# Fitting a minibinder to a bacterial rhodanese domain

An exposed methionine or leucine invites a greasy partner, but burying a nearby arginine or glutamate means stripping away water that something must replace. A binder has to handle both kinds of chemistry at this site on a bacterial rhodanese domain-containing protein. Our starting point is a helical minibinder of 65 residues.

Target sequence: MKQLSPEELKQWMDSGKEFQLLDVREQWEYDLCKIGNATLSPLGTLQVKPPELDKEKPVIVYCHHGRRSAMGCTILSTLGFKNLYNLTGGIDAYSDQIDSTIEKY

Starting binder sequence: DEYEYSEAKEMFKQFVNFHKTHRGTEEFEEFKKILRSLDEELIERFKEAAEGNEELEKILEDMLQ

Folding the sequences together gives this model.
């Protein structure tokens, strides 16, 4: 997996680069706030309910602080995902650095 | 923190399965490094989930090595 900063994610968004956002938090966290149109796939169910994403295209995996999502990346790599990025500092860092409209918790 | 406990139990079940299916791989070794960086509260929840089950206690010990 590679690390992607909040600033880099914003650059990808602004440039129109093709990528997929994967949120590995729990449903209640996702209901409270999320980045863009992220797909939700809680970390605890990744192996039994893998996300329906394109395994060849970039997937940016995030959680609240970036640790759960790093674990998610290791699990996803065993499921055939080949182009994985971990959002450094998670949605918490993203809300601080990029989008202050995202509710902190 | 009732939601954290049920969530931790689901995570632990998934991690136990990952241990059983991927033990000894490079991916599992990276997984263990990241697992050791999780906060102490989550790790304590895993210990509670394994308590009283000798097999799960051994698996958790191996994951934290």
């Amino acid at each position: 997996m590679k690390q992607l900063s909040p600033e880099e994610l914003k650059q990808w968004m602004d440039s129109g680069k093709e990528f997929q956002l994967l949120d590995v938090r729990e449903q209640w966290e996702y209901d409270l706030c999320k980045i863009g149109n992220a797909t939700l796939s809680p970390l605890g169910t990744l192996q039994v309910k893998p996300p329906e994403l394109d395994k060849e295209k970039p997937v940016i995996v995030y959680c609240h602080h970036g640790r759960r999502s790093a674990m998610g990346c290791t699990i996803l790599s065993t499921l055939g995902f080949k182009n994985l990025y971990n959002l450094t500092g998670g949605i918490d860092a993203y809300s601080d650095q990029i989008d202050s409209t995202i509710e902190k918790y | 923190d009732e939601y954290e406990y049920s969530e931790a139990k689901e995570m632990f079940k998934q991690f136990v399965n990952f241990h059983k299916t991927h033990r000894g791989t490079e991916e599992f070794e990276e997984f263990k490094k990241i697992l050791r960086s999780l906060d102490e509260e989550l790790i304590e929840r895993f210990k509670e989930a394994a308590e009283g089950n000798e097999e799960l206690e051994k698996i958790l010990e191996d994951m934290l090595q």

All structures and outcomes here reflect how a prediction model sees the interface, and none comes from the lab. Mutations are always in the binder, and each variant is built on and compared with the current lead, the best design so far.

## H22T

His22, on the binder's first helix, rests against the target's Thr78. Replacing it with threonine is disfavored by the calculation. The variant has no reliable pose to inspect, but a short, branched side chain may be a poor substitute for the flat imidazole ring.

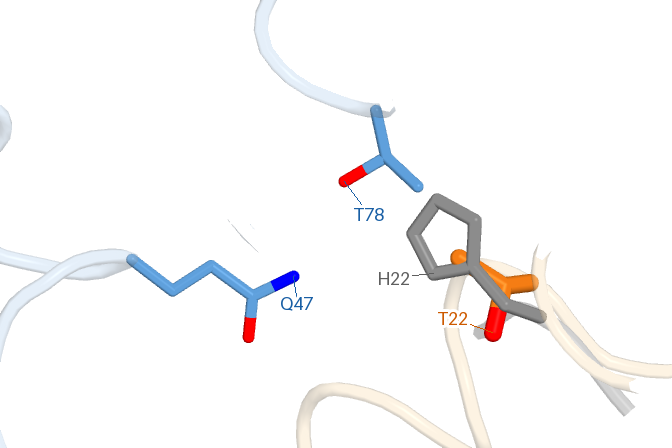
H22T near the target's Gln47 and Thr78, with the old side chain in gray, the new one in orange and target residues in blue. In every panel, a dashed line is a polar contact in that particular model; the text follows the consensus of the predictions, so the two can differ.

## F18I + E30A

The binder's Phe18, on helix 1, lies against the target's Gln47, Ile75 and Thr78, while its Glu30, on helix 2, meets Thr74. Shrinking both leaves computed binding about where it was. The model cannot place this variant with confidence, so this is weak evidence that either residue is dispensable. The starting design remains the current lead.

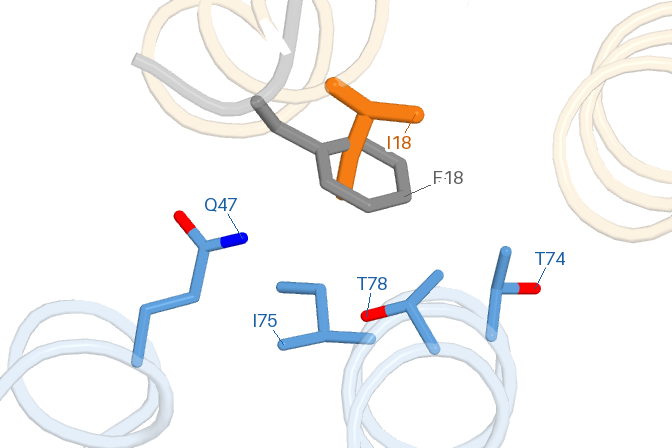
F18I with the target's Gln47, Thr74, Ile75 and Thr78.

## Q14V + E27L

Two polar binder residues become hydrophobic: Gln14 on helix 1, which touches the target's Gly44 and Gln47, and Glu27 on helix 2, which touches Thr78. The result is a predicted gain, and both mutations are carried forward.

Val14 settles against the target's Leu43 and Met71, and Leu27 keeps the Thr78 contact, although some packing elsewhere loosens. Covering nonpolar surface with nonpolar side chains probably helps, but this variant alone cannot divide the credit.

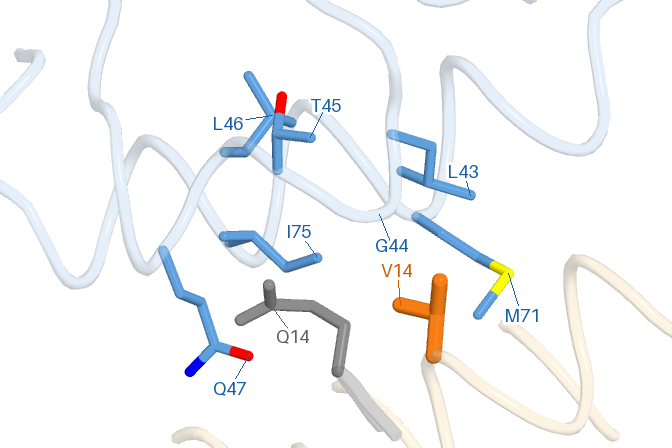
Q14V with the target's Leu43, Gly44, Thr45, Leu46, Gln47, Met71 and Ile75.

## E10V

Glu10, on the binder's first helix, forms a salt bridge with the target's Arg68, but also touches Glu26 and lies near Glu29, which share its negative charge. With valine here, predicted binding is essentially unchanged, and Glu10 stays. Val10 leans on the target's Leu43. Relief from repulsion and a new greasy contact may roughly pay for the lost salt bridge.

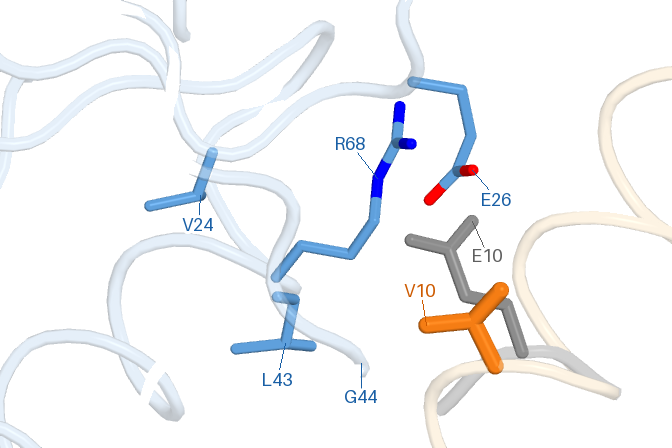
E10V among the target's Val24, Glu26, Leu43, Gly44 and Arg68.

## L38Q + L42T

The binder's Leu38, in the loop after helix 2, only grazes the target's Arg67, and Leu42 on helix 3 has no lasting target contact. Making both polar is predicted to boost binding, and this variant becomes the current lead.

Gln38 and Thr42 each hydrogen-bond to Arg67, which gives up a salt bridge to the binder's Asp39. The likely benefit is that amide and hydroxyl oxygens can accept hydrogen bonds from arginine, as leucine's side chain cannot. Their separate contributions are unknown.

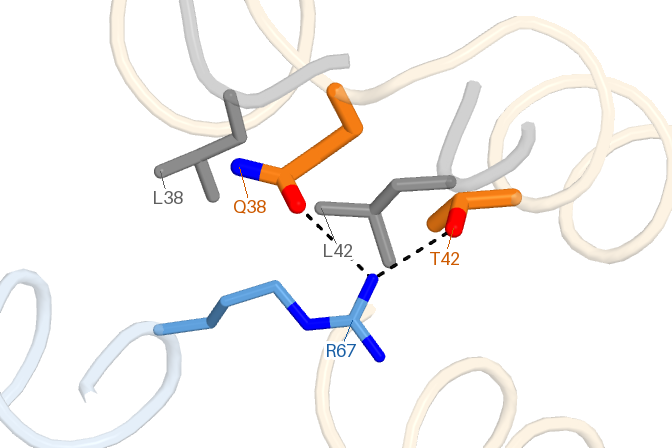
L38Q and L42T with the target's Arg67.

## E10K

The binder's Glu10 now both packs and pairs with the target's Arg68, still close to Glu26 and Glu29. When its charge is reversed, computed binding goes down sharply. Lys10 reaches Glu26 but puts a positive charge beside Arg68, and the binder's Gln38 loses its hydrogen bond to Arg67. Since neutral valine was tolerated earlier, the new repulsion is a likelier cause than the missing salt bridge alone.

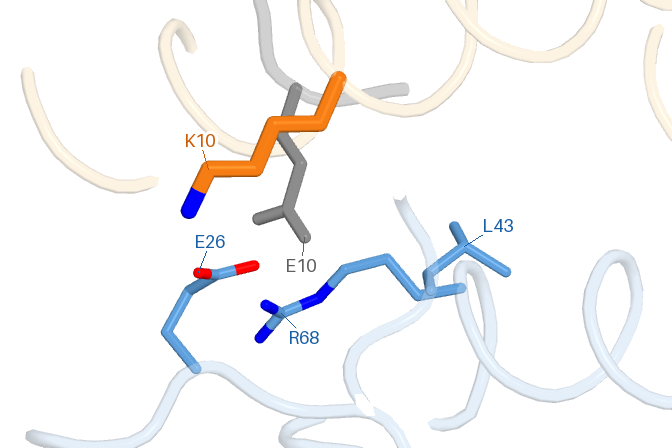
E10K with the target's Glu26, Leu43 and Arg68.

## V14Q

This mutation returns the binder's Val14, which sits against the target's Leu43 and Met71, to glutamine. The reversal is computed to be unfavorable. Gln14 keeps Leu43 but misses Met71, and the binder's Glu10 no longer packs against Arg68. This isolates one half of the earlier pair and suggests that a compact hydrophobe suits the patch better than an amide.

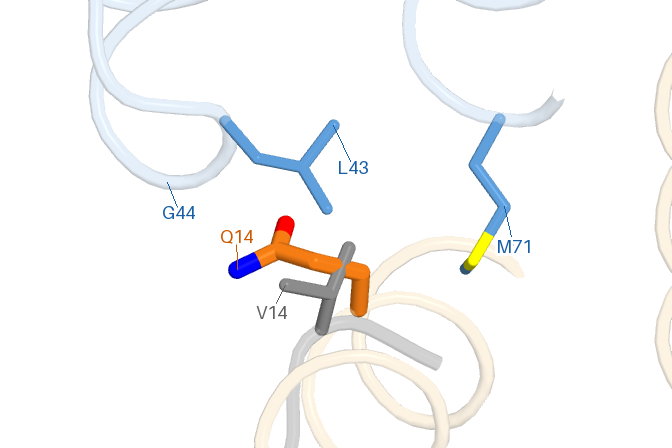
V14Q with the target's Leu43, Gly44 and Met71.

## I34V + L35F

On binder helix 2, Ile34 covers the target's Ala70 and Met71, and Leu35 also meets Met71. Shortening the first and enlarging the second brings a large predicted loss.

Val34 retains only Met71, Phe35 finds no steady partner, and the binder's Gln38 and Thr42 both let go of Arg67. Altered packing here may shift the neighboring loop, though either mutation could be responsible.

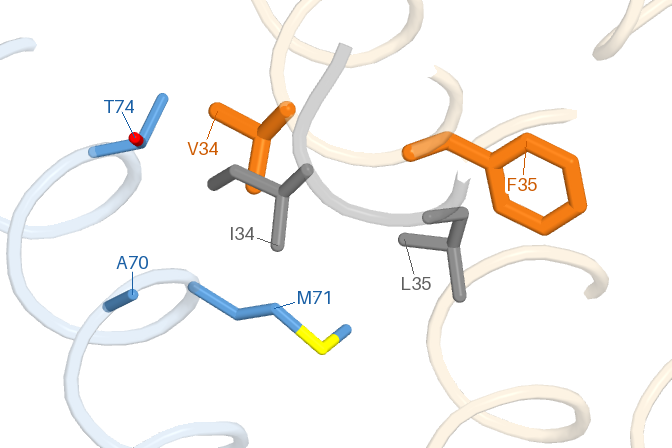
I34V and L35F with the target's Ala70, Met71 and Thr74.

## M11V

Met11 extends from binder helix 1 to the target's Arg67 and Met71. Valine in its place is strongly disfavored by the calculation, and no dependable pose emerges. Methionine is long and flexible enough to lie along an arginine while touching another hydrophobic group, and valine probably lacks that reach.

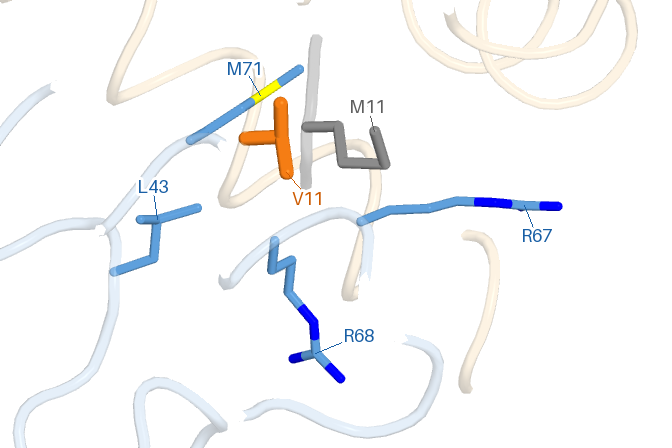
M11V with the target's Leu43, Arg67, Arg68 and Met71.

## E7W

Glu7, on binder helix 1, forms salt bridges with the target's Arg67 and Arg68 and packs against the latter. Tryptophan here is predicted to diminish binding greatly. With the binding mode left uncertain, one can only infer that a bulky, uncharged ring fits badly beside these arginines.

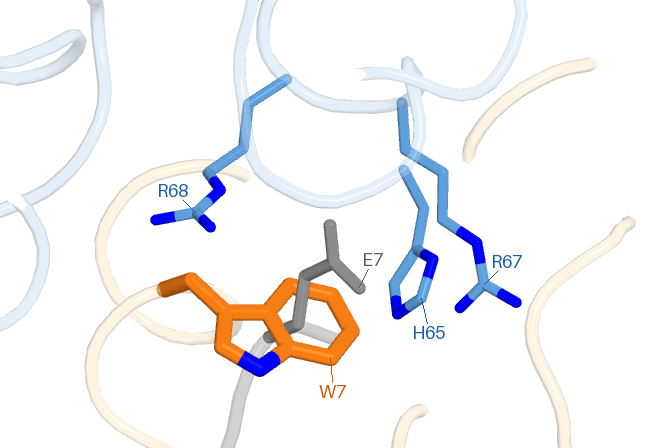
E7W with the target's His65, Arg67 and Arg68.

## E10W + L35Y

Aromatic rings replace the binder's Glu10, partner of the target's Arg68, and its Leu35, which touches Met71. Computed binding falls steeply, and the model settles on no clear arrangement. Both new side chains are much larger than the old ones, so crowding is plausible at either position.

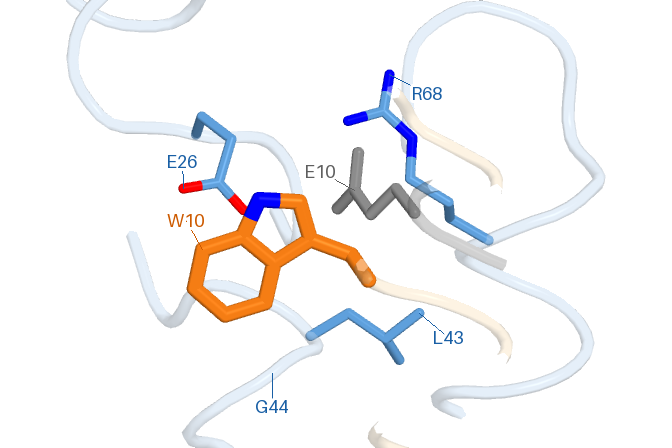
E10W with the target's Glu26, Leu43, Gly44 and Arg68.

## I34Y + L35F

The binder's Ile34, over the target's Ala70 and Met71, and Leu35, beside Met71, both become aromatic. The pair is computed to be highly unfavorable and yields no trustworthy pose. Each variant with a ring at position 35 has fared badly, hinting at limited room, but each has also carried another mutation.

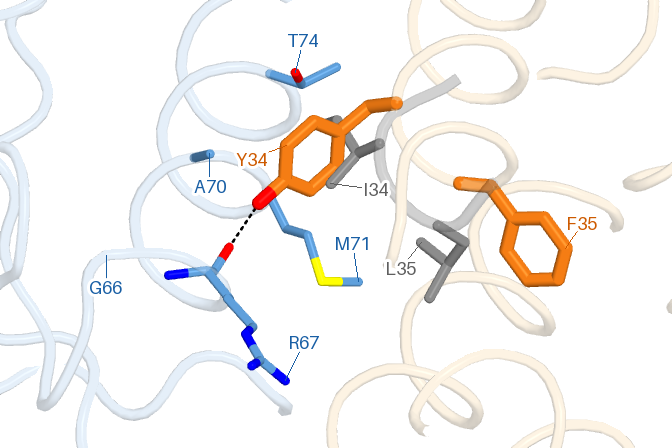
I34Y and L35F with the target's Gly66, Arg67, Ala70, Met71 and Thr74.

## Y3F + E30R

Tyr3, early in binder helix 1, nestles against the target's Trp28, His64, His65 and Tyr105 and hydrogen-bonds to Glu29, His64 and Arg68. The binder's Glu30 merely brushes Thr74. Removing the tyrosine hydroxyl while reversing the glutamate's charge gives a heavy predicted loss.

The resulting pose is uncertain. Lost hydrogen bonding by the hydroxyl is an appealing explanation, but Arg30 cannot be ruled out.

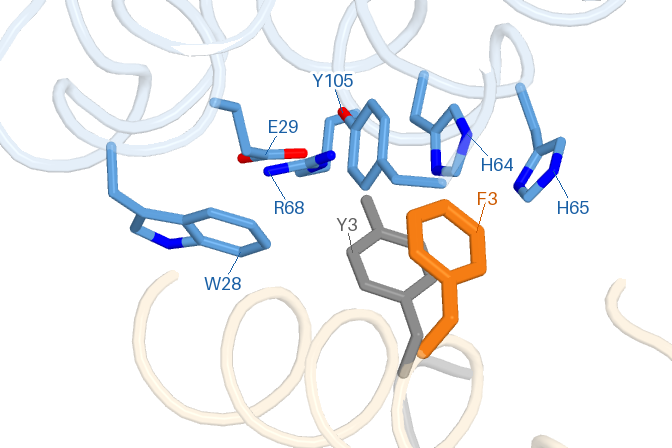
Y3F, laid onto the earlier design's pose, with the target's Trp28, Glu29, His64, His65, Arg68 and Tyr105.

## F31M

Phe31, on binder helix 2, presses against the target's Met71, Thr74 and Ile75. With methionine instead, computed binding goes up, making this the current lead.

Met31 touches the same residues, so a flexible chain may simply follow their contours better than a rigid ring. Contacts also shift farther away: the binder's Tyr5 engages the target's Glu26, Trp28 and Arg68, while Tyr3 releases Trp28 and its hydrogen bonds to Glu29 and His64.

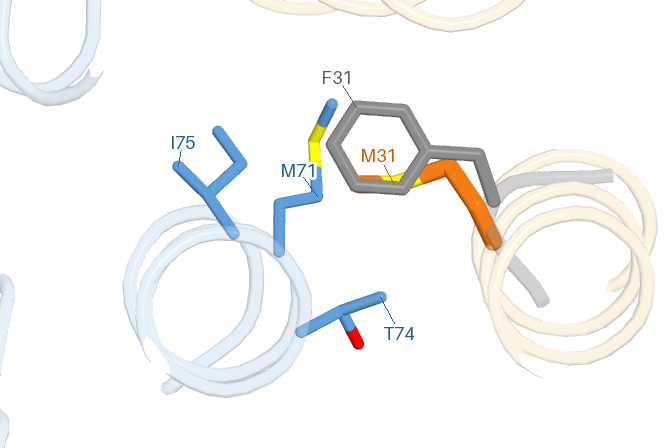
F31M with the target's Met71, Thr74 and Ile75.

## E7H

The binder's Glu7, still bridging the target's Arg67 and Arg68, becomes histidine. The calculation disfavors this by a wide margin. His7 packs against and hydrogen-bonds to Arg68, but the position's salt bridges are gone, as are the binder's Tyr5 contacts. As with tryptophan, the trouble may be a ring taking the place of a flexible acid.

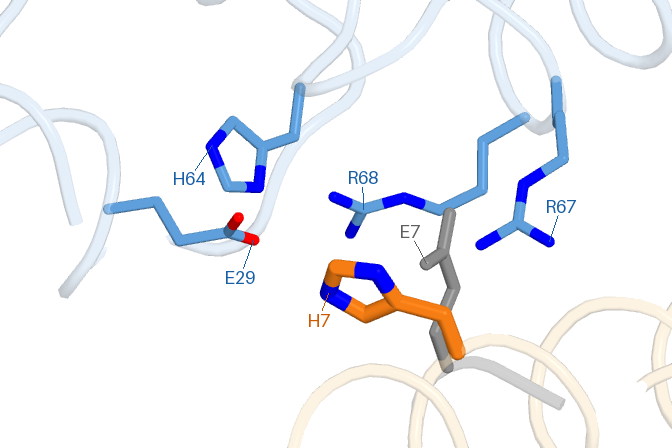
E7H with the target's Glu29, His64, Arg67 and Arg68.

## Y5W + E10W

On binder helix 1, Tyr5 touches the target's Glu26 and Trp28 and hydrogen-bonds to Arg68, which also pairs with Glu10. Turning both into tryptophan is predicted to diminish binding severely.

Trp5 makes no stable target contact, and Trp10 rests on Glu26. Neither replaces the polar link to Arg68, a possible reason for the drop, although the two effects cannot be separated.

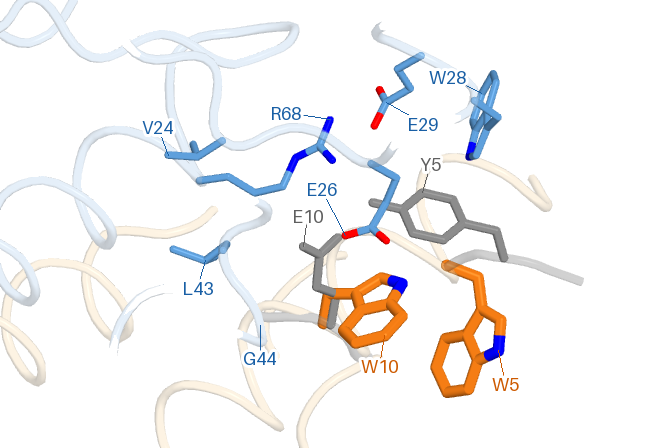
Y5W and E10W with the target's Val24, Glu26, Trp28, Glu29, Leu43, Gly44 and Arg68.

## H22L

The binder's His22, against the target's Thr78, now becomes leucine. This is a predicted loss. Leu22 still touches Thr78, and the binder's Tyr3 regains contacts as Tyr5 loses its own, none of which clearly explains the result. With threonine also disfavored, histidine's flat, polar ring may matter beyond simple contact.

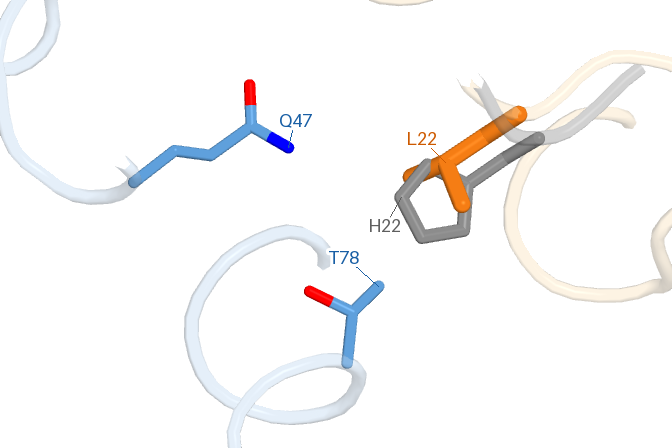
H22L with the target's Gln47 and Thr78.

## E7T + L27E

Threonine replaces the binder's Glu7, partner of the target's Arg67 and Arg68, and glutamate returns in place of Leu27, which lies along Thr74, Ser77 and Thr78. Computed binding holds about steady, so neither mutation is kept.

Thr7 packs against Arg68 without salt bridges, and Glu27 keeps Thr74 and Thr78. Unless the mutations offset each other, neither the charge at 7 nor the leucine at 27 is essential. That points toward shape as the problem with tryptophan and histidine at 7.

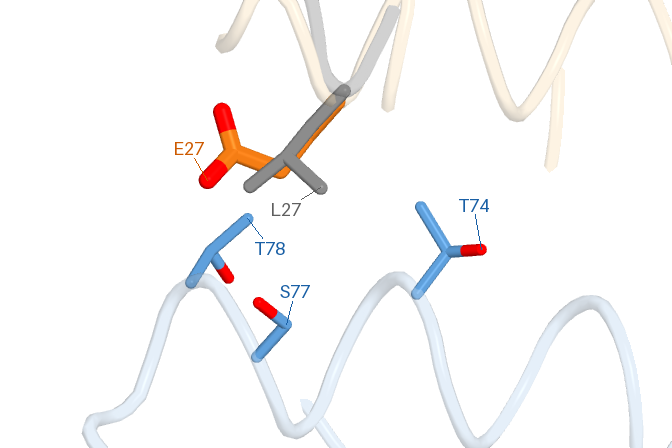
L27E with the target's Thr74, Ser77 and Thr78.

## F15Y

Phe15, on binder helix 1, makes only glancing contact with the target's Met71. Adding a hydroxyl is favored by the calculation, and the mutation is kept. Tyr15 is just as marginal a partner for Met71, while the binder's Tyr3 returns to the target's Trp28 and Tyr5 withdraws. The contacts offer no clear explanation for the gain.

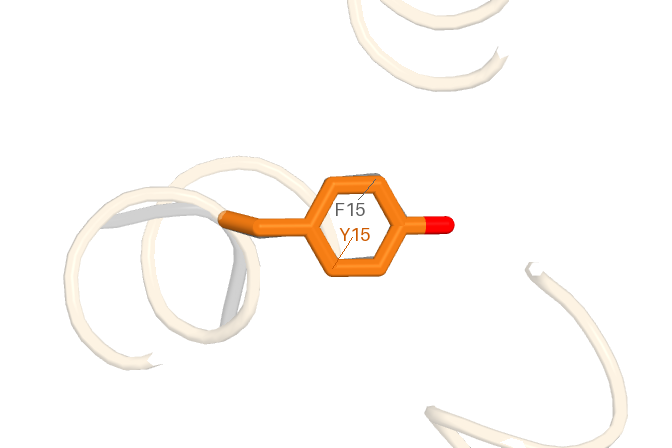
F15Y, with no target residue close enough to be drawn.

## The resulting design

The best design overall carries Q14V + F15Y + E27L + F31M + L38Q + L42T. Its predicted binding is far better than that of the starting design, and its interface is modelled with confidence.

Final binder sequence: DEYEYSEAKEMFKVYVNFHKTHRGTELFEEMKKILRSQDEETIERFKEAAEGNEELEKILEDMLQ

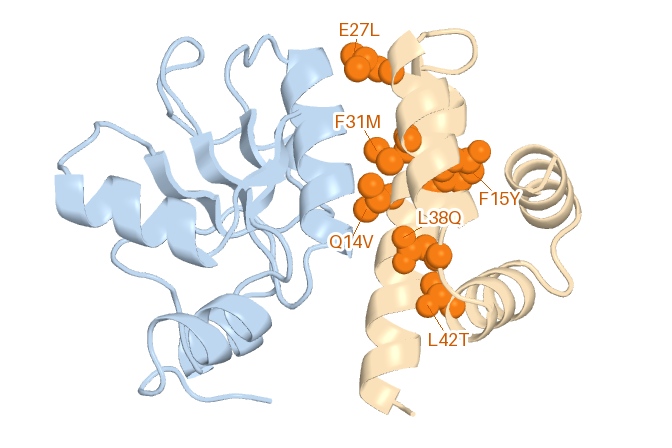
The whole final complex, with the target in pale blue, the binder in pale orange and side chains that differ from the start as orange spheres.

## What this target wants from a binder

The predictions favor nonpolar, nonaromatic side chains around the target's Met71: long methionines at binder positions 11 and 31, a compact valine at 14 that also reaches Leu43, and the original Ile34 and Leu35. Toward the target's Thr78, the binder's Phe18, His22 and Leu27 extend the packing, with the clearest support for histidine at 22. Tyrosine is preferred at 15, for reasons that remain unclear.

Around the target's Arg67 and Arg68, the predictions favor oxygen-bearing partners. The binder's Gln38 and Thr42 hydrogen-bond to Arg67, Glu7 pairs with both arginines, and Glu10 pairs with Arg68, though neither acid appears indispensable. Tyr3 combines ring packing on the target's Trp28, His64 and Tyr105 with hydrogen bonds to Glu29, His64 and Arg68.

The calculations argue against rings at binder position 7, a positive charge at 10, a short side chain at 11, glutamine at 14, and threonine or leucine at 22. Aromatics at 10, 34 and 35, tryptophan at 5 and loss of the Tyr3 hydroxyl also look risky, though the evidence for these comes only from paired mutations.